User: How does a small helical binder hold a site where greasy side chains lie among exposed backbone groups and acidic loops? It has to cover the hydrophobic surface without stranding polar groups that would otherwise bond to water. The target is a DUF2190 family protein, or possibly one domain of it.

Target sequence: MAGKSDYYENLVLNTLRNVSLAVANVYVALFTTLPADNGSGGVEVSGGSYARTAVTFGAPSSGSMTNSADVTFPQATANWGTVVGFGLYDALTAGNLLYFGNLTASKQVNSGDQIKFPTGQLTVTED

Starting 65-residue minibinder: SKNSKHLRKMMKRIAKAMIKVLGTDDEKEVEENFDKWLSQFKGFSDDAKEFFRRAFRKALKEVLS

Computed backbone of the complex, before any changes:
């Protein structure tokens, strides 16, 4: 277990110290159980074709900002469950949670469904 | 808003991680490294980056207080 902790600490260290990396994406993750207020816990969708999906954000307005292009997840090849929230991560796996929040309405995602967030549907709010 | 508290708390978590990784609690040094880290993301416009920068600055002050 100590090696696992050292690995994650080194991953964060490499990310922070390698600020000259040419390109990095921000990714949307989906939660079936939202993390606690301090960012711990929660249950991220897993299984099937699920993958965190890149997102872009435009200029903030009135203390919030929204995705500037559609965020379209892979078509589910297994039941992902009831998606209640989302998170923003700096990596496809593991990584640092930058933000999380509830969706306006939860969405059931079964095998064969495809969840999509049109431009403006994912909101990051300050204050 | 409920979600706005999440931003502040995530920025605190990142601030604590940066202090640990950098081995420093100097506010300006931590802020500079946050800016460098943030600058690599193509998914944020300059204004969106400033949005996160302001939230991080508030969170860092709370962590250091």
């Amino acid at each position: 277990m100590a090696g696992k902790s050292d690995y994650y600490e080194n991953l964060v260290l490499n990310t922070l110290r390698n600020v000259s990396l040419a390109v990095a994406n921000v990714y949307v993750a989906l939660f079936t159980t939202l993390p606690a207020d301090n960012g711990s816990g929660g249950v991220e969708v897993s299984g099937g074709s699920y993958a965190r999906t890149a997102v872009t954000f435009g200029a903030p307005s009135s203390g919030s900002m929204t995705n500037s292009a559609d965020v379209t997840f892979p078509q589910a090849t297994a039941n992902w469950g009831t998606v209640v929230g989302f998170g923003l991560y700096d990596a496809l796996t593991a990584g640092n949670l930058l933000y999380f929040g509830n969706l306006t309405a939860s969405k059931q995602v079964n095998s064969g469904d495809q969840i999509k967030f049109p431009t403006g549907q994912l909101t990051v709010t300050e204050d | 808003s409920k979600n706005s508290k999440h931003l502040r708390k995530m920025m605190k978590r990142i601030a604590k991680a940066m202090i640990k990784v950098l081995g420093t609690d100097d506010e300006k040094e931590v802020e500079e490294n946050f800016d460098k880290w943030l600058s690599q993301f193509k998914g944020f416009s300059d204004d969106a980056k400033e949005f996160f920068r302001r939230a991080f600055r508030k969170a860092l002050k709370e962590v250091l207080s």

Reply: We can compare each variant with the baseline, the best design so far. Substitutions are always in the binder, and the residues they contact are the target's. All structures and changes in binding here come from computation, not experiment.

User: What about K9A, A17V and F51R together? Lys9 forms a salt bridge with target Asp37, Ala17 grazes Val12, and Phe51 in helix 3 covers a patch including Pro60, Met65 and Val124.

Reply: The variant ranks much lower and cannot be placed reliably on the target. Putting a charge on that greasy patch and removing a salt bridge could both hurt, but their effects aren't separated.

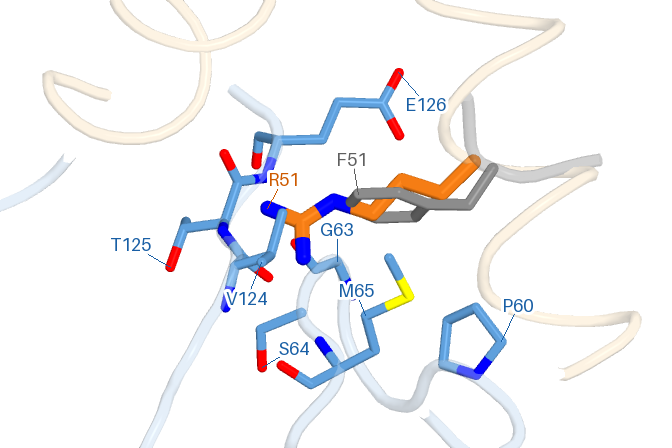
F51R overlaid on the baseline pose near target Pro60, Met65 and Val124, with the old side chain gray, the new one orange and target residues blue. In every panel, a dashed line is a polar contact in that particular model; the text follows the consensus of the predictions, so the two can differ.

User: And L7I, R13Y and G43V? In helix 1, Leu7 touches target Tyr99 and Glu126, and Arg13 hydrogen-bonds to the Gly39 backbone. Gly43, in a loop, pairs backbones with Phe57.

Reply: This is predicted to be very harmful, leaving no dependable binding pose. Valine may resist a loop shape that glycine allows, though either helix substitution could also be responsible.

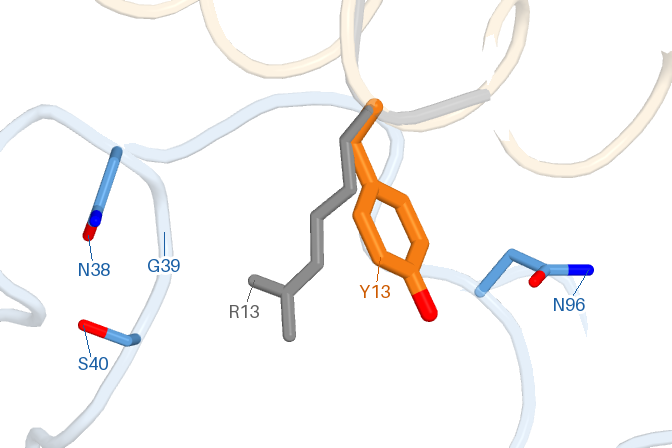
R13Y overlaid on the baseline pose beside target Asn38, Gly39 and Asn96.

User: What does D47E do? Asp47 in helix 3 rests against target Ala59.

Reply: The modelled interface improves, and this becomes the baseline. Glu47 keeps the charge, reaches farther and still touches Ala59, so the contacts don't explain the gain.

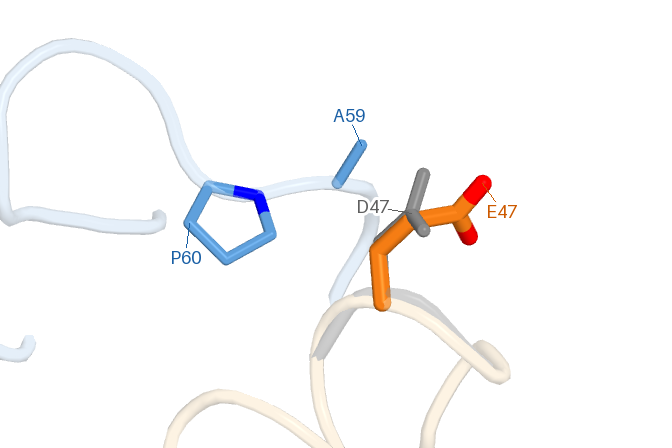
D47E beside target Ala59 and Pro60.

User: Suppose we add W37R, F41M and K42R. Trp37 in helix 2 meets target Thr15, Asp90 and Leu98. In the following loop, Phe41 touches Ala24, Asn25, Val26 and Asp90, while Lys42 touches Val23 and pairs backbones with Ala24.

Reply: That ranks far lower, with no trustworthy pose. Removing two aromatic rings may undo the packing, but no single substitution can be blamed.

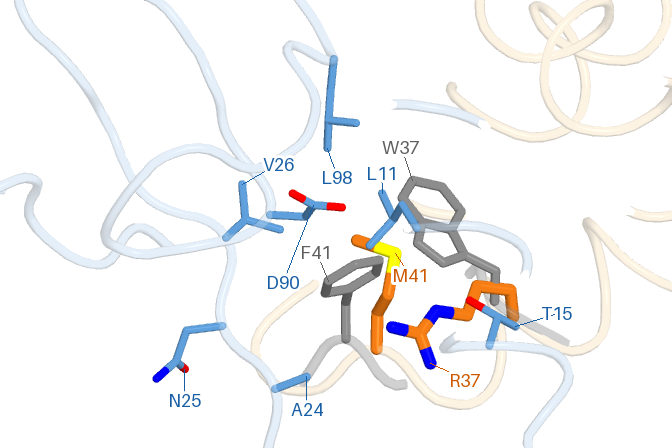
W37R and F41M overlaid on the baseline pose near target Thr15, Val26, Asp90 and Leu98.

User: How about A48F? Ala48 in helix 3 sits against target Met65.

Reply: The modelled interface deteriorates sharply, and the binder's placement becomes uncertain. A space that suits a methyl group probably cannot take a phenyl ring.

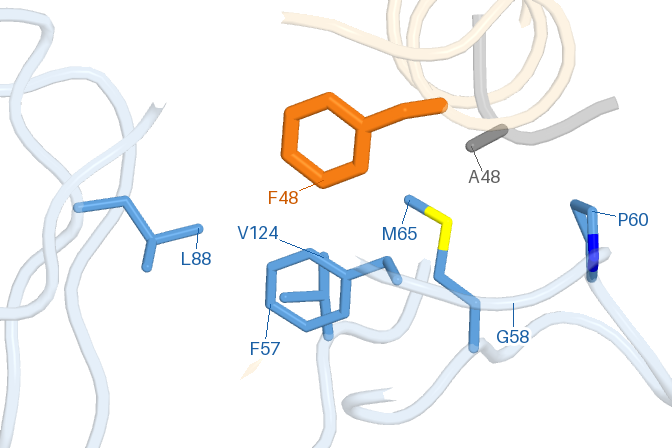
A48F among target Phe57, Pro60, Met65 and Leu88.

User: What if F41M comes alone, replacing the ring that touches target Ala24, Asn25, Val26 and Asp90?

Reply: It ranks lower. Met41 keeps Val26 and Asp90 and reaches Leu98, but leaves Ala24 and Asn25, and binder Met11 loses Leu98. In this background, a flexible chain may fill the space less well than a ring.

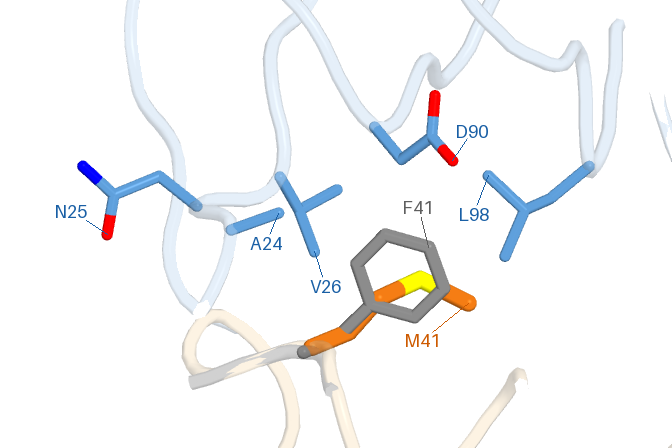
F41M with target Ala24, Val26, Asp90 and Leu98.

User: And M11I, M18F and F41H? Met11 touches target Leu98, Met18 has no consistent partner, and Phe41 lies against Val26 and its neighbors.

Reply: The combination is predicted to be strongly harmful, and no reliable pose emerges. Histidine may be too polar beside Val26, or the reshaped helix 1 side chains may disturb packing.

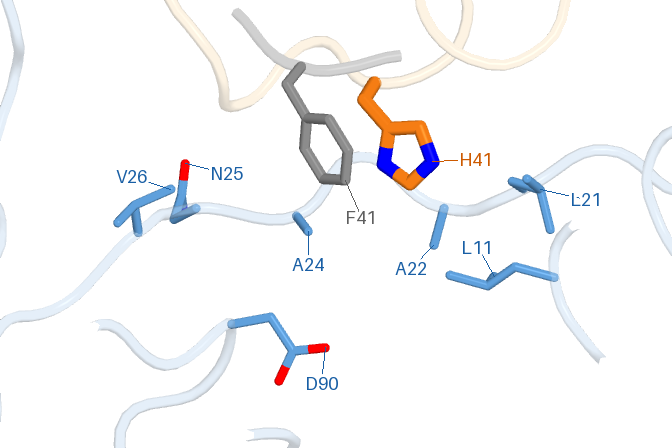
F41H near target Ala24, Val26 and Asp90.

User: What happens with M10N? Met10 in helix 1 spreads across target Asn38, Gly39, Leu97, Leu98 and Phe100.

Reply: It ranks much higher and joins D47E in the baseline. Asn10 touches Tyr99 and Phe100 and hydrogen-bonds to the Phe100 backbone. Binder His6 also trades its bond with target Asp37 for one with the Asn102 backbone. A short amide probably suits this strand because it satisfies a backbone group that methionine can only cover.

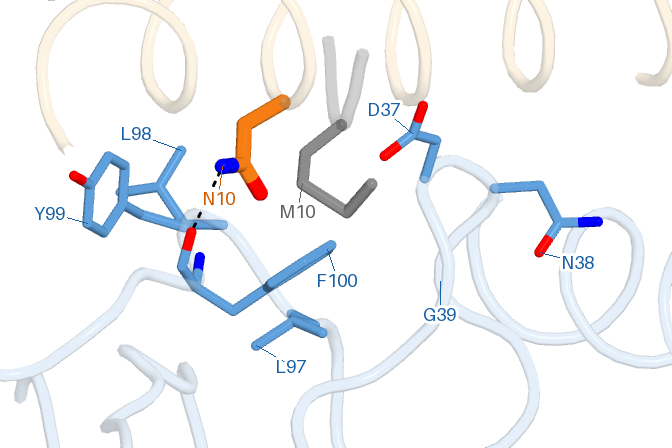
M10N beside target Leu98, Tyr99 and Phe100.

User: What about W37R alone? Trp37 now hydrogen-bonds to target Asp90 and lies against Asn96 and Leu98.

Reply: The variant ranks far lower, without a credible pose. Arginine could in principle pair with Asp90, so the likely loss is the indole's combination of a broad hydrophobic face and a fixed hydrogen-bond donor.

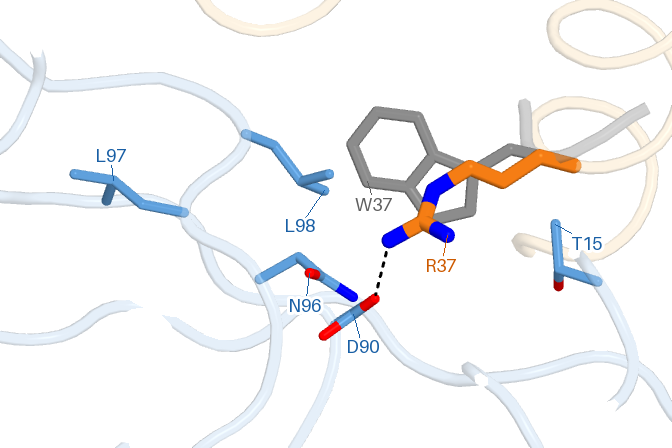
W37R near target Asp90, Asn96 and Leu98.

User: How do K5D, H6F and F41Y fare? Lys5 skims target Asp127, His6 touches Tyr99 and Gly101 and bonds to Asn102, and Phe41 meets Val26 and Asp90.

Reply: The modelled interface deteriorates greatly. Phe6 finds a broad surface and Tyr41 bonds to Asp90, but Asp5 lies near the like-charged target Asp37, and binder Asn10 loses its bond to Phe100. Repulsion and the lost bonds at positions 6 and 10 may outweigh the added contact.

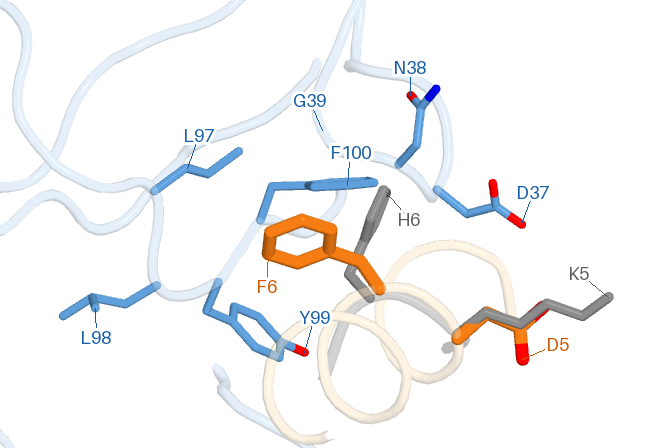
H6F and K5D near target Asp37, Tyr99 and Phe100, with the old binder overlaid on the new pose.

User: And L7R? Leu7 lies against target Tyr99, Thr125 and Glu126.

Reply: It is predicted to be harmful. Arg7 touches Asp127 instead, and binder His6 loses contacts along the target strand. Despite the nearby acids, leucine seems better at seating this end of helix 1.

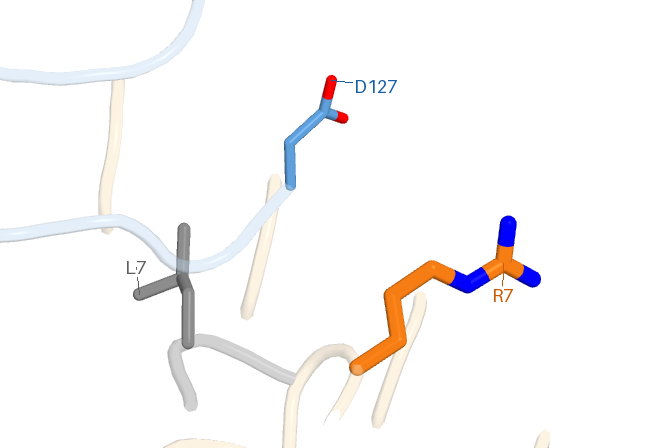
L7R beside target Asp127, with the old binder overlaid on the new pose.

User: What does reversing a charge with K42E do? Lys42 touches target Val23 and Asn25 and pairs backbones with Ala24.

Reply: The ranking hardly moves, so the baseline stays. Glu42 gives up the packing but keeps the backbone bond, which suggests that the main chain matters most here.

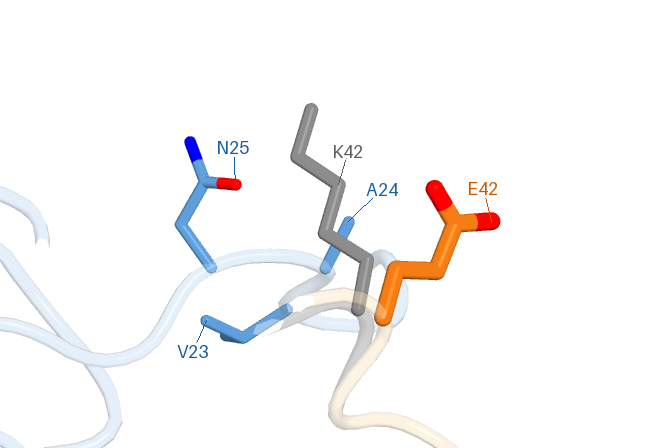
K42E beside target Val23, Ala24 and Asn25.

User: What about F51L? Phe51 now covers target Pro60, Gly63, Met65 and Glu126.

Reply: It is predicted to be harmless, though it isn't carried forward. Leu51 retains Pro60 and Glu126, so a smaller hydrophobic side chain apparently suffices.

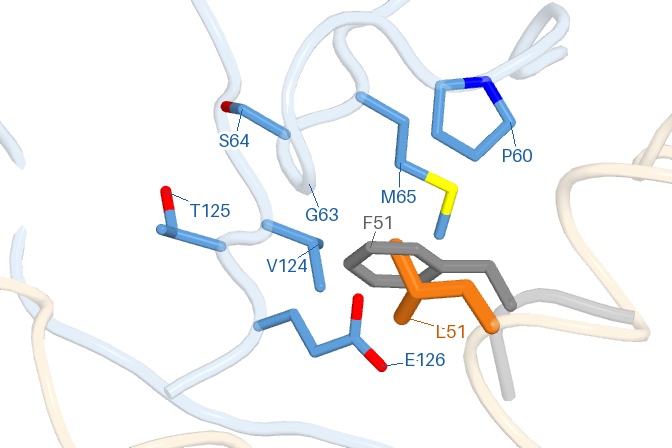
F51L near target Pro60, Met65 and Glu126.

User: And F34G? Phe34 in helix 2 touches target Leu98.

Reply: This ranks lower. Gly34 has no lasting target contact, and binder His6 shifts away from Tyr99 and Gly101. Glycine removes the ring and tends to loosen helices, and either effect could explain the drop.

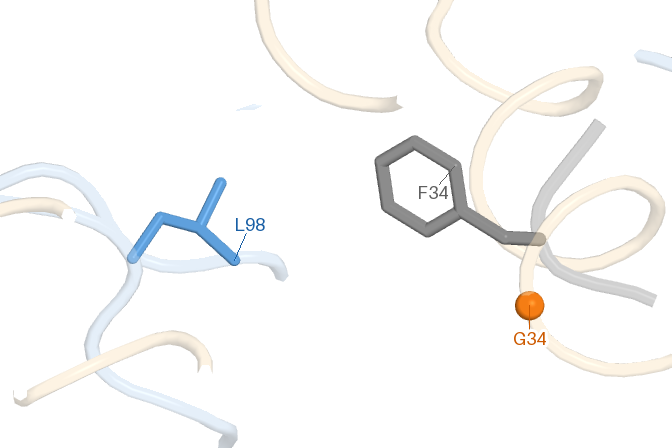
F34G beside target Leu98.

User: What if R8H, F41M and K42R come together? Arg8 in helix 1 forms a salt bridge with target Asp127, Phe41 meets Val26 and Asp90, and Lys42 runs along Val23 to Asn25.

Reply: The modelled interface improves, and all three enter the baseline. His8 loses the salt bridge, Met41 touches Val26 and Leu98, and Arg42 keeps Val23 and the Ala24 backbone bond. Binder Gln40 also reaches Ala22. Since F41M alone ranked lower before M10N, either its effect depends on context or its companions outweigh it. The contacts don't settle which.

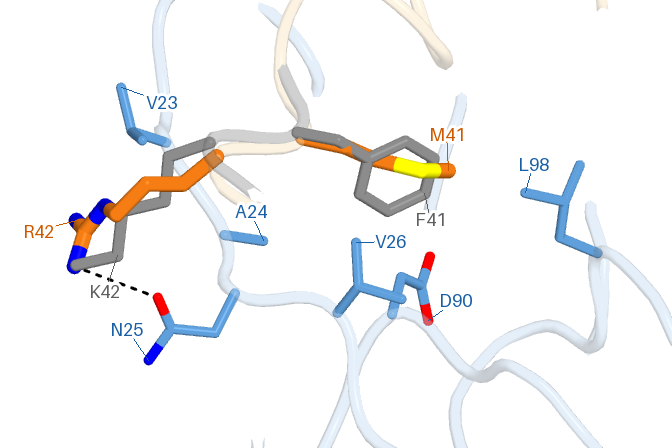
F41M and K42R with target Val23, Ala24, Val26 and Leu98.

User: How about R54K? Arg54 in helix 3 has no persistent target contact in this baseline.

Reply: It ranks about level and isn't kept. Lys54 also lacks a steady partner, which fits a mild swap at the edge of the interface.

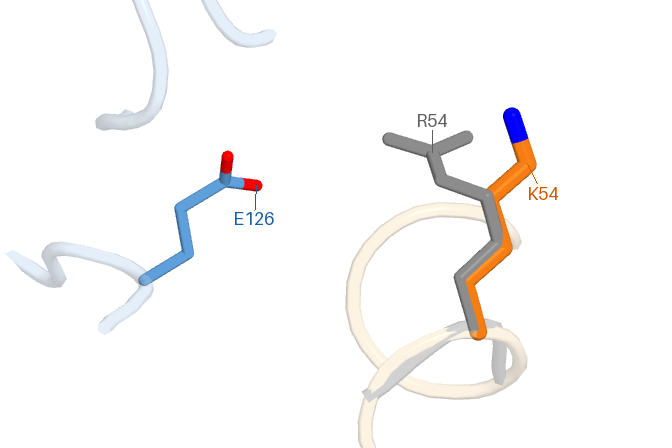
R54K near target Glu126.

User: And I14V, K20A and V21L in helix 1? Ile14 touches target Leu98, Lys20 has no regular partner, and Val21 touches Val12.

Reply: Together they are predicted to be harmless, and the baseline stands. Val14 only brushes Leu97 and Leu98, while Ala20 and Leu21 make no stable contact. The lost packing seems to contribute little.

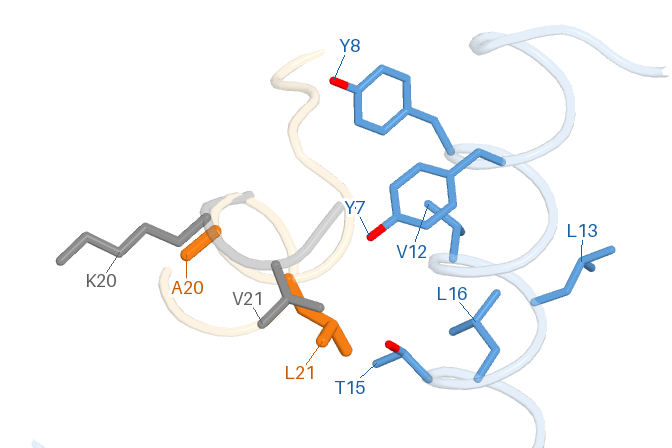
V21L and K20A near target Tyr8, Val12 and Leu16.

User: What about A17L, V21I and L38M? Ala17 meets target Tyr8, Val21 meets Val12, and Leu38 in helix 2 just reaches Leu98.

Reply: The ranking is essentially unchanged, so these aren't adopted. Leu17 grazes Leu16, Ile21 lies against Leu13 and Leu16, and Met38 settles on Leu98. This probably trades one set of hydrophobic contacts for a comparable one.

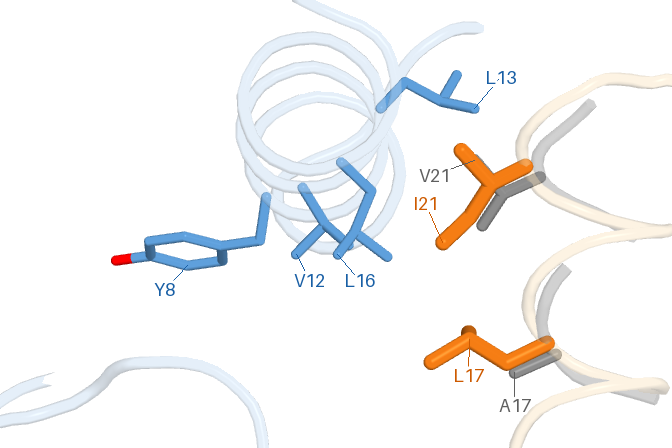
V21I and A17L beside target Tyr8, Val12, Leu13 and Leu16.

User: Which design is best overall?

Reply: The one carrying R8H, M10N, F41M, K42R and D47E. It ranks far higher than the start, and its interface is predicted with confidence.

Final sequence: SKNSKHLHKNMKRIAKAMIKVLGTDDEKEVEENFDKWLSQMRGFSDEAKEFFRRAFRKALKEVLS

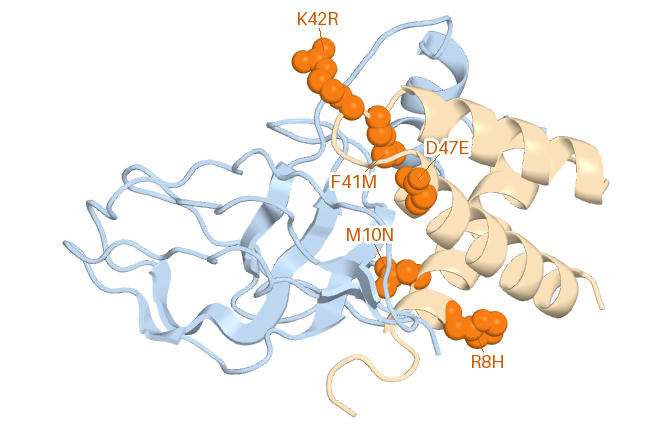
The final complex, with the target pale blue, the binder pale orange and side chains that differ from the start as orange spheres.

User: So what does this target want from a binder?

Reply: The predictions favor hydrogen bonds to its exposed backbone around a hydrophobic center. The clearest gain is a short amide at binder position 10 bonding to target Phe100, with His6 bonding to Asn102 and hydrophobic Leu7 against Tyr99. Over target Leu98, they favor bulky Phe34 and Trp37, the latter also donating a bond to Asp90. The binder loop pairs backbones with target Ala24 and Phe57, with phenylalanine or methionine at position 41 depending on context. In helix 3, they favor small Ala48 against Met65, glutamate over aspartate at 47, and either phenylalanine or leucine at 51.

Binder positions 17, 20, 21, 42 and 54 look more forgiving. The predictions argue against arginine at 7 or 37, glycine at 34 and a large ring at 48. Less certainly, because these came in combinations, they also argue against an acid near target Asp37, a charge at 51, and trading strand hydrogen bonds for extra hydrophobic contact.